# A minibinder for a SAF domain-containing protein

The surface we are covering belongs to a SAF domain-containing protein from Nitrospirota. It is mostly helical and rich in aliphatic side chains, with strands, loops and a few charges around its edges. Our binder lays two helices across it. Every structure and every effect on binding here is computed, not measured.

The target sequence: MSRSCWLPFVLLTIMSWVPPVWGDDDQVFFAVVSAVPKDKMGIPAKVLAEGAVSDLKLIPGDTVAGNPVWRTLEVCHALRIEGAKTAEGVKVLSARVLDASMLPMALQGYAGDCLIKKALEIAPLAD

The starting binder, 63 residues long: SEALYERMLRVYKAITKMFAKFFAAAEEEEEEEDEEERARRYAFFQKIVFKALLEVYEEYLNQ

The two are predicted to dock like this:
């Protein structure tokens, strides 16, 4: 009866031996939110990664649902992201809204253009 | 013209409102904001306002 209890113990021992560095070495990404879909499962953004800006999706990690930044994301938000790049985008483990002037220069133009476009949509020419 | 002026004013107000909204929490929590950081933010704001108003003027000229 007690012999079957050692298998879970062995698995726990193996998991605790793995250095936490593997899961804790998040990369820092900077992004400008391009759109906010209703479900927020994949947020399109301009992302600066490895010296290049590309269109990637921001995918929420398990801890992000409790993050107020994620619940209140808006188009044109400038973000500092801790996460990992994947084949489909960036898995987000944490996010913080930045002042767009704090973005790397490669993204500041995109942030500015986003804000201008949004302002023109909010305040259209009178017909 | 009066229509152009009113459009520019609305665009300026929209940009000002978005800047206040996006950055208000950071300003309230960081009262020891670096003067250089504040100057950089203001310069970025001025650049965006100028660029937006220029686009409005160009739209007006294309009517």
């Amino acid at each position: 009866m007690s012999r079957s209890c050692w298998l879970p113990f062995v698995l726990l021992t193996i998991m605790s031996w793995v250095p936490p560095v593997w899961g804790d070495d998040d990369q820092v990404f900077f992004a400008v939110v391009s759109a906010v879909p209703k479900d927020k499962m994949g947020i399109p953004a301009k992302v600066l990664a490895e010296g290049a800006v590309s269109d990637l999706k921001l995918i929420p990690g398990d801890t992000v649902a409790g993050n107020p930044v994620w619940r209140t994301l808006e188009v044109c938000h400038a973000l500092r992201i801790e996460g990992a790049k994947t084949a489909e985008g960036v898995k987000v483990l944490s996010a913080r809204v930045l002042d767009a002037s704090m973005l790397p220069m490669a993204l500041q133009g995109y942030a500015g253009d986003c804000l201008i476009k949004k302002a023109l949509e909010i305040a259209p020419l009178a017909d | 013209s009066e229509a152009l002026y009113e459009r520019m004013l609305r665009v300026y107000k929209a940009i000002t409102k978005m800047f206040a909204k996006f950055f208000a929490a950071a300003e309230e929590e960081e009262e020891e904001e670096d003067e250089e950081e504040r100057a950089r933010r203001y310069a970025f704001f001025q650049k965006i306002v100028f660029k937006a108003l220029l686009e409005v003027y160009e739209e007006y000229l294309n009517q």

The binder's first helix runs along the target's L115, K118 and A119, with binder R7 and R10 hydrogen bonding to the backbone just beyond. Its second helix covers target residues D99 to M102, then G112, I116 and L120. Each trial makes substitutions in the binder and is compared with the best design so far, the current lead.

## Trial 1: K21Y, F44L, E55D

In terms of predicted binding, K21Y with F44L and E55D is a step backward from the starting design. Tyrosine gives up the salt bridge to target E74. Leucine keeps the target's S101 but loses A100, and the shorter aspartate no longer reaches target L120. Any of these losses could be responsible.

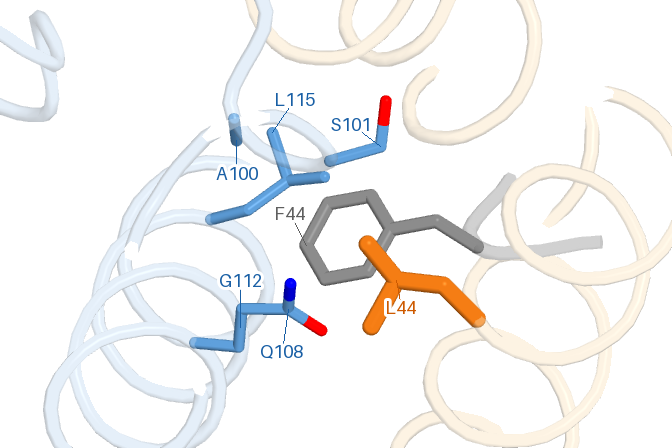
F44L near target A100, S101 and Q108, with the old side chain gray, the new one orange and target residues blue. Throughout, dashed lines are the polar contacts of just the one model drawn; the text counts only contacts that most of the models share.

## Trial 2: F22D, F23A

Carrying F22D and F23A, the modelled complex appears more stable, and this becomes the current lead. F22 lies against target C76, H77 and L115, whereas aspartate only brushes H77. Alanine drops F23's faint contact with target D99. So we remove two aromatic rings and come out ahead, which the contacts do not explain.

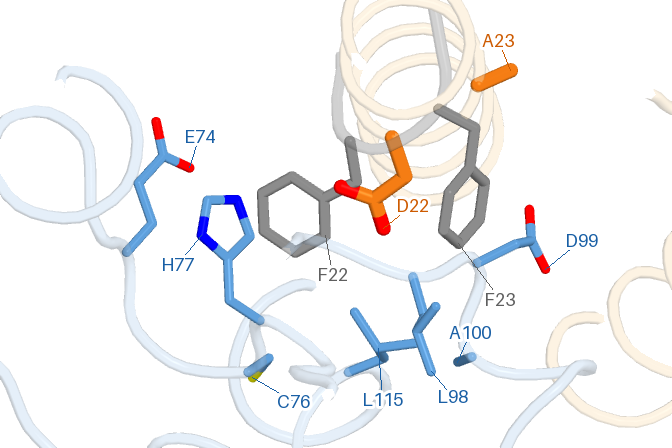
F22D and F23A beside target C76, H77, D99 and L115.

## Trial 3: R10K, R41V, A52N

For R10K, R41V and A52N, the predicted consequence for complex formation is a large loss. The variant has no reliable placement, so we reason from the lead. There, R10 hydrogen bonds to the backbone of target P124, R41 pairs with target D99, and A52 sits against target I116. Valine cannot form that salt bridge, and asparagine brings a polar group to a hydrophobic spot.

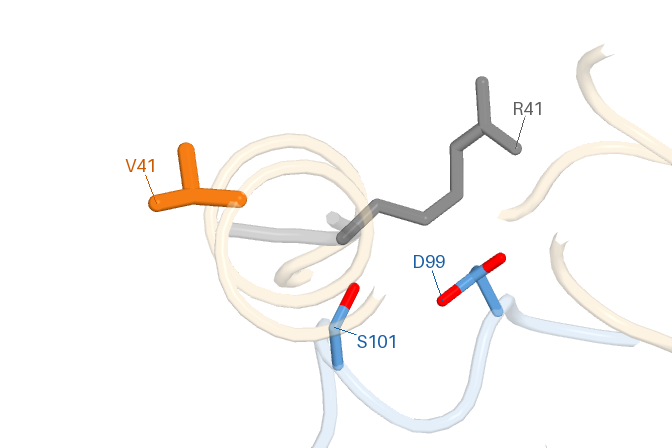
R41V near target D99 and S101, with the variant laid onto the earlier design's pose.

## Trial 4: R10Y, F44I

R10Y with F44I is a long step backward in predicted binding, again with uncertain docking. Tyrosine replaces the arginine that bonds to target P124. Isoleucine replaces a ring lying over target A100, S101 and Q108, and its short, branched shape may cover them poorly. We cannot separate the two effects.

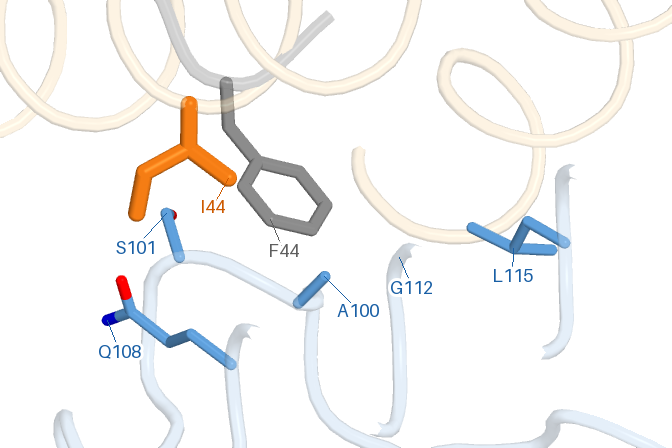
F44I with target A100, S101 and Q108.

## Trial 5: A14I, E59Q

With A14I and E59Q, the computed complex appears more stable, and we carry both forward. Alanine touches only the target's A119, while isoleucine extends to I122 and A123 as well. Position 59 loses its charge and stays marginal, grazing target L120 and now L125. The wider hydrophobic contact at 14 is the likelier explanation, though it is not tested alone.

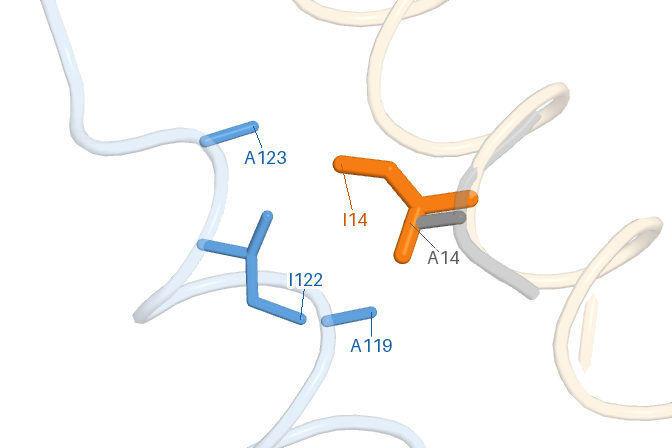
A14I next to target A119, I122 and A123.

## Trial 6: M18L, R41M, V56I

The predicted effect of M18L, R41M and V56I on complex formation is a loss. Leucine keeps target K118 and A119 but lacks methionine's reach to L115. M41 still meets target D99, now without a complementary charge, and binder R7 loses its hydrogen bond to target L120. Closer contact between I56 and L120, and between binder A26 and target V97, apparently does not compensate.

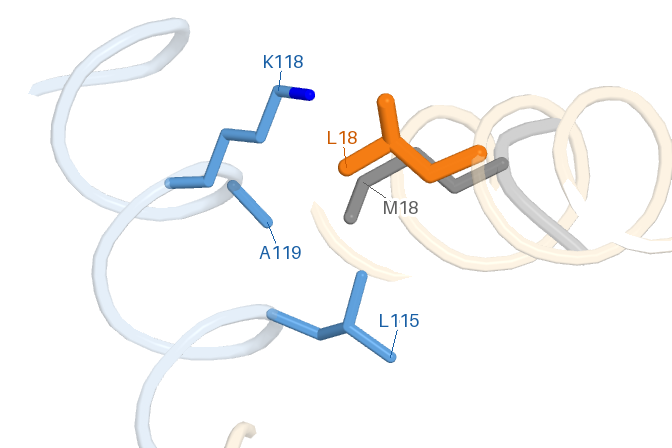
M18L among target L115, K118 and A119.

## Trial 7: I14M, A52Q

In terms of predicted binding, I14M with A52Q falls far behind the current lead, and no dependable arrangement emerges. Methionine replaces the isoleucine fitted against target A119, I122 and A123. Glutamine goes where only a methyl group faces target I116. This is our second large loss involving a bigger, polar residue at 52, which suggests that space there is tight.

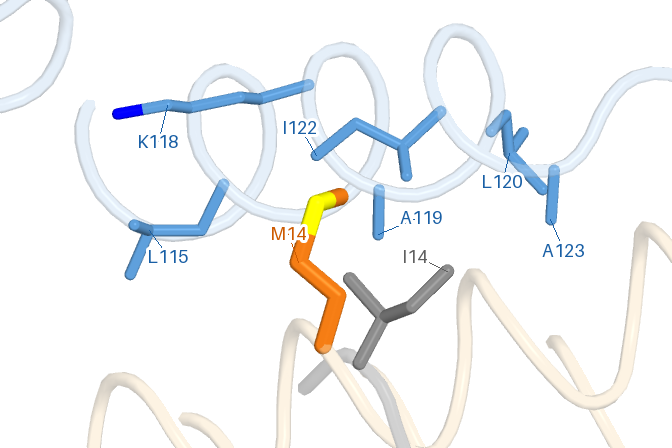
I14M near target A119, I122 and A123, with the variant laid onto the earlier design's pose.

## Trial 8: F19W, R40E

Carrying F19W and R40E, the modelled complex appears less stable than the current lead. F19 rests on target L115, but the larger tryptophan finds no lasting contact. R40 lies along target M102, whereas glutamate merely skims S101. Both positions surrender packing, so either may account for the result.

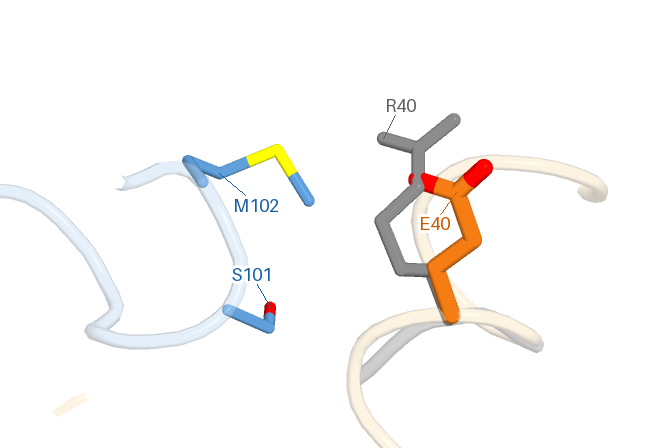
R40E beside target S101 and M102.

## Trial 9: E37L, E55V, V56M

E37L, E55V and V56M make no clear difference to predicted complex formation, so the lead stays. L37 and V55 keep their predecessors' contacts with target M102 and L120, and M56 closes in on L120. Binder R40 and R41 gain polar bonds to target S101 and D99, but binder I14 slips off target A123 and M18 off A119. These shifts may simply cancel.

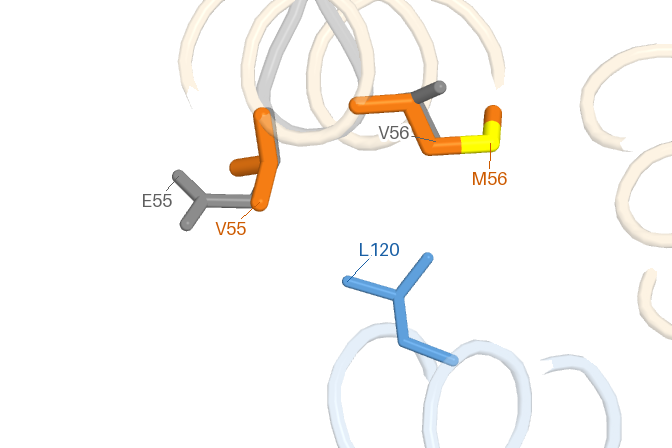
E55V and V56M around target L120.

## Trial 10: R7E, A52S

For predicted binding, R7E with A52S is a major step backward. R7 hydrogen bonds to the backbone of target L120 and A123 and leans on P124 and L125. Glutamate cannot donate those bonds and loses touch with the target. Serine only grazes target I116, the binder shifts, and its K51 parts from target D113. Losing the arginine is a plausible cause, but position 52 is implicated again.

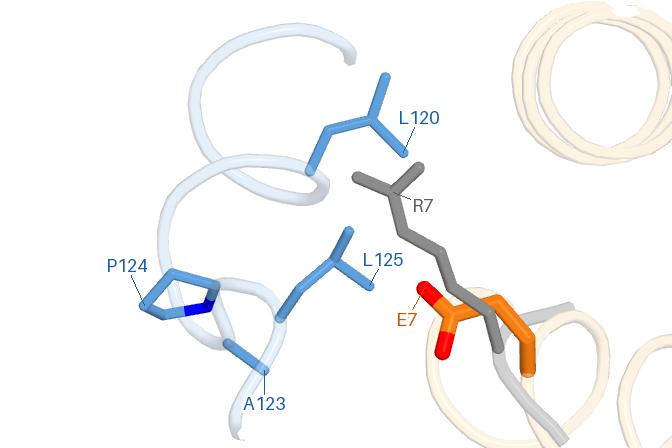
R7E near target L120, A123, P124 and L125.

## Trial 11: E55Y, V56Y, Q59V

With E55Y, V56Y and Q59V, the computed complex appears far less stable, and its geometry cannot be trusted. In the lead, all three positions face target L120, with only E55 in firm contact. Two tyrosine rings may be more than this corner can hold, although valine at 59 could also contribute.

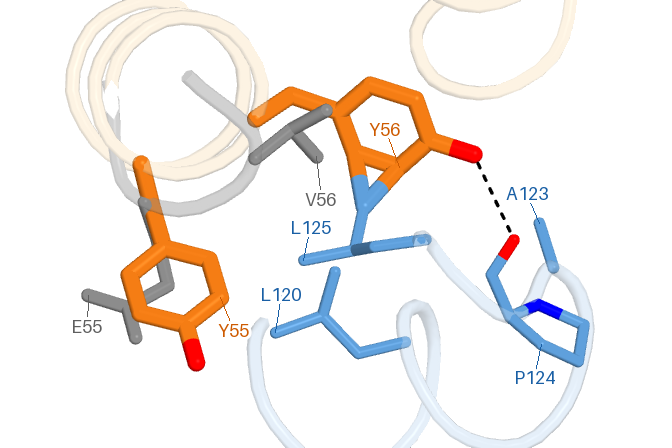
V56Y and E55Y near target L120 and L125.

## Trial 12: R10Y, E55N

R10Y and E55N bring a predicted loss in complex formation. Tyrosine lies against target A123 and P124 but lacks R10's backbone hydrogen bond, and binder R7 trades its bond to target L120 for one to P124. N55 still touches L120. Since R10Y permits docking here, it probably does not explain the whole of trial 4, which casts suspicion on F44I.

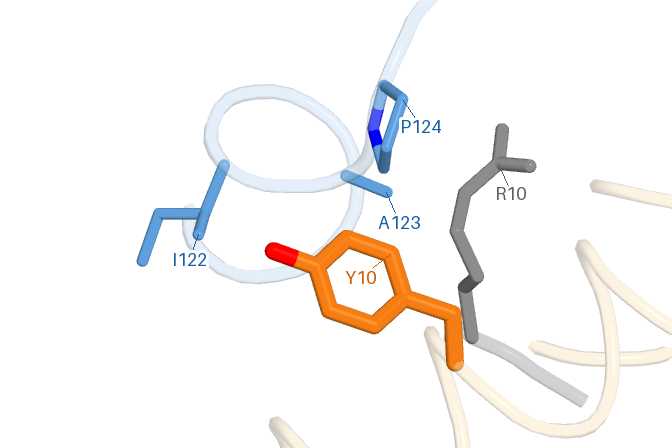
R10Y alongside target I122, A123 and P124.

## Trial 13: I48Y, K51D

In terms of predicted binding, I48Y with K51D is a large setback. I48 sits over target G112 and I116. Tyrosine keeps I116 and hydrogen bonds to the backbone of target L115, but binder F19 loses L115, perhaps crowded out. Aspartate at 51 breaks the salt bridge to target D113 and carries the same charge as that former partner.

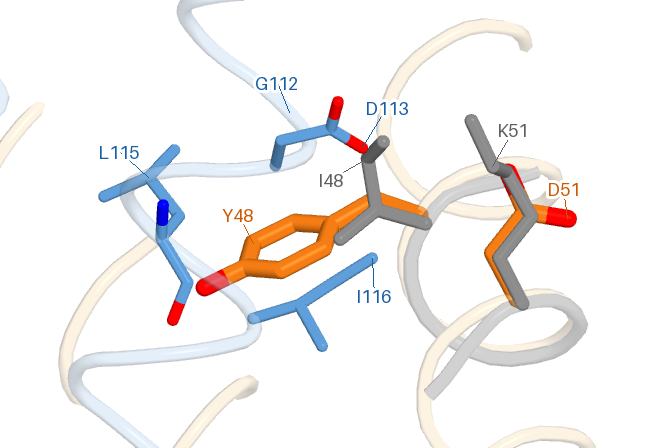
I48Y and K51D facing target G112, D113, L115 and I116.

## Trial 14: F19P, E29D, E55W

Carrying F19P, E29D and E55W, the modelled complex appears much less stable, with no convincing binding mode. Proline removes the ring that meets target L115 and is likely to distort the first helix. Aspartate shortens the side chain touching target R96, and tryptophan adds bulk beside target L120. Each is a reasonable suspect.

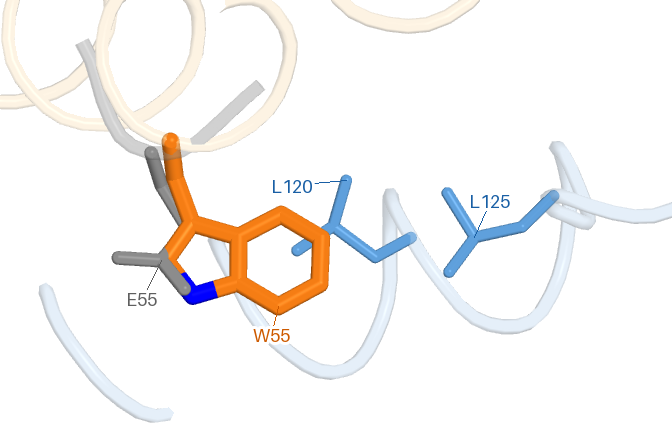
E55W near target L120 and L125.

## Trial 15: I15L, A25L, E30F

The predicted result of I15L, A25L and E30F is a gain in complex formation, and all three enter the current lead. L15 keeps the contact with target A119, and leucine generally suits a helix better than isoleucine. L25 reaches target V97, where alanine has no regular partner. Position 30 stays clear of the target. The added hydrophobic contact at 25 may be what helps.

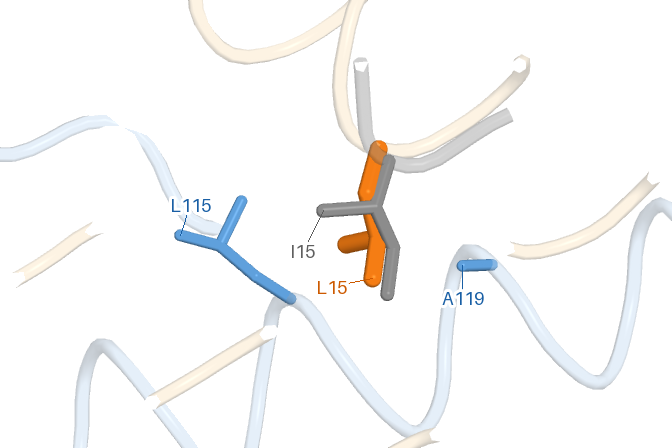
I15L next to target L115 and A119.

## Trial 16: F44M, I48V, V56A

In terms of predicted binding, F44M with I48V and V56A is an improvement, and we keep all three. Methionine covers target A100, S101 and Q108, perhaps conforming better than the branched residues tried there. V48 holds target I116 while releasing G112, and position 56 remains marginal at target L120.

Elsewhere, binder R7 and Q63 gain packing against target A123 and L125, while binder V11, I14 and M18 each give up some contact. Trimming the second helix may let it settle better, but no single substitution can take the credit.

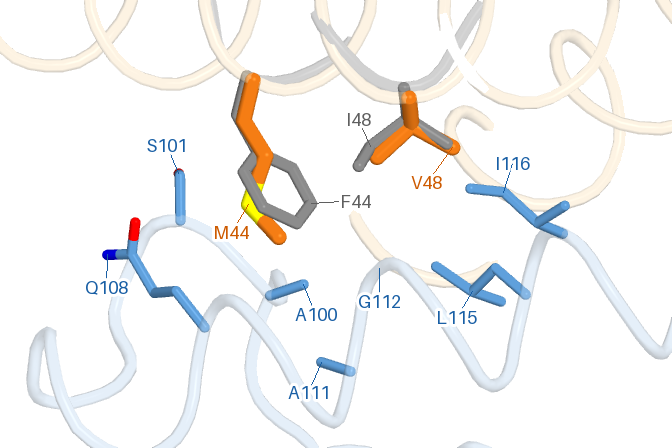
F44M and I48V with target A100, S101, Q108, G112 and I116.

## Trial 17: K17A, Y42E

With K17A and Y42E, the computed complex appears about as stable as the current lead, which we retain. Neither position engages the target before or after. Binder R41 loses its salt bridge to target D99 without evident cost, suggesting that this pair is not decisive.

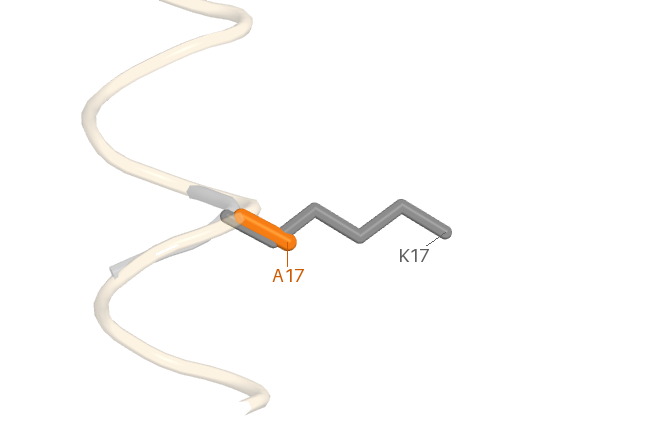
K17A, with no target residue close enough to be drawn.

## Trial 18: T16K, K21R, N62A

T16K, K21R and N62A leave predicted complex formation essentially unchanged, and we do not adopt them. Positions 16 and 62 stay off the interface. Arginine at 21 keeps the positive charge but only brushes target E74, so this salt bridge also seems dispensable.

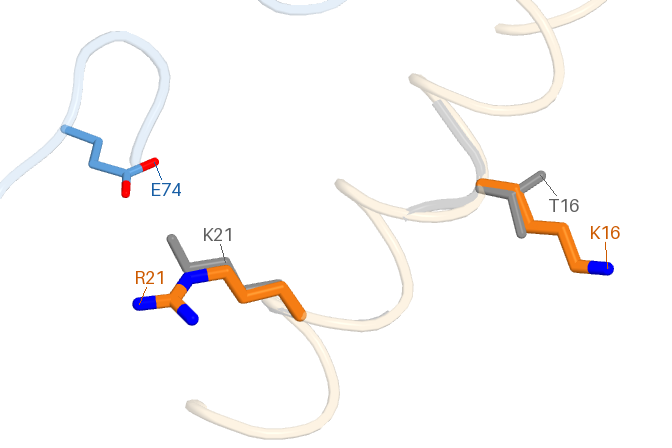
K21R and T16K, with target E74.

## What this target wants

The best design overall comes from trial 16 and carries A14I, I15L, F22D, F23A, A25L, E30F, F44M, I48V, V56A and E59Q. Its interface is modelled with confidence, and it is predicted to bind far better than the start.

The final sequence: SEALYERMLRVYKILTKMFAKDAALAEEEFEEEDEEERARRYAMFQKVVFKALLEAYEQYLNQ

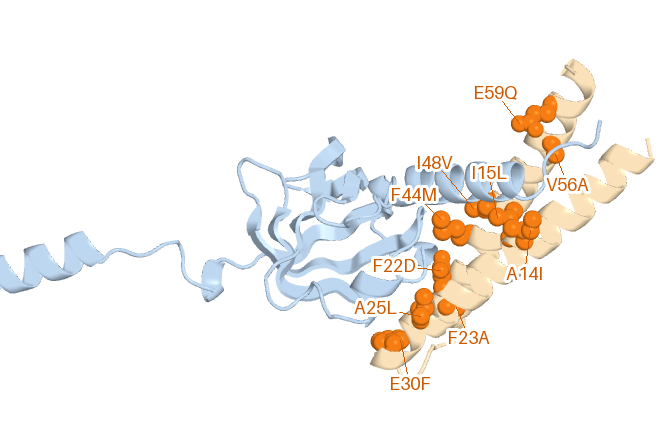
The whole final complex, with the target pale blue, the binder pale orange and the side chains that differ from the start as orange spheres.

Because substitutions come in groups, our preferences for single positions are inferences. On the binder's first helix, the predictions favor hydrophobic side chains over the target's L115 to I122: isoleucine at 14, leucine at 15, methionine at 18 and phenylalanine at 19. Leucine at 25 extends that coverage to target V97. They also favor arginine at 7, bonding to the backbone of target L120 and A123, and at 10, beside A123.

On the second helix, they favor flexible methionine at 44 over target A100, S101 and Q108, with compact valine at 48 and alanine at 52 against target I116. Lysine at 51 complements target D113, while the outlying salt bridges from binder positions 21 and 41 look negotiable.

The predictions argue against acidic residues at binder positions 7 and 51, polar replacements at 52, proline in the first helix, and bulky aromatics at 48, 55 and 56. What they favor above all is a close fit of modest hydrophobic side chains, with arginine meeting the target's exposed backbone at one end.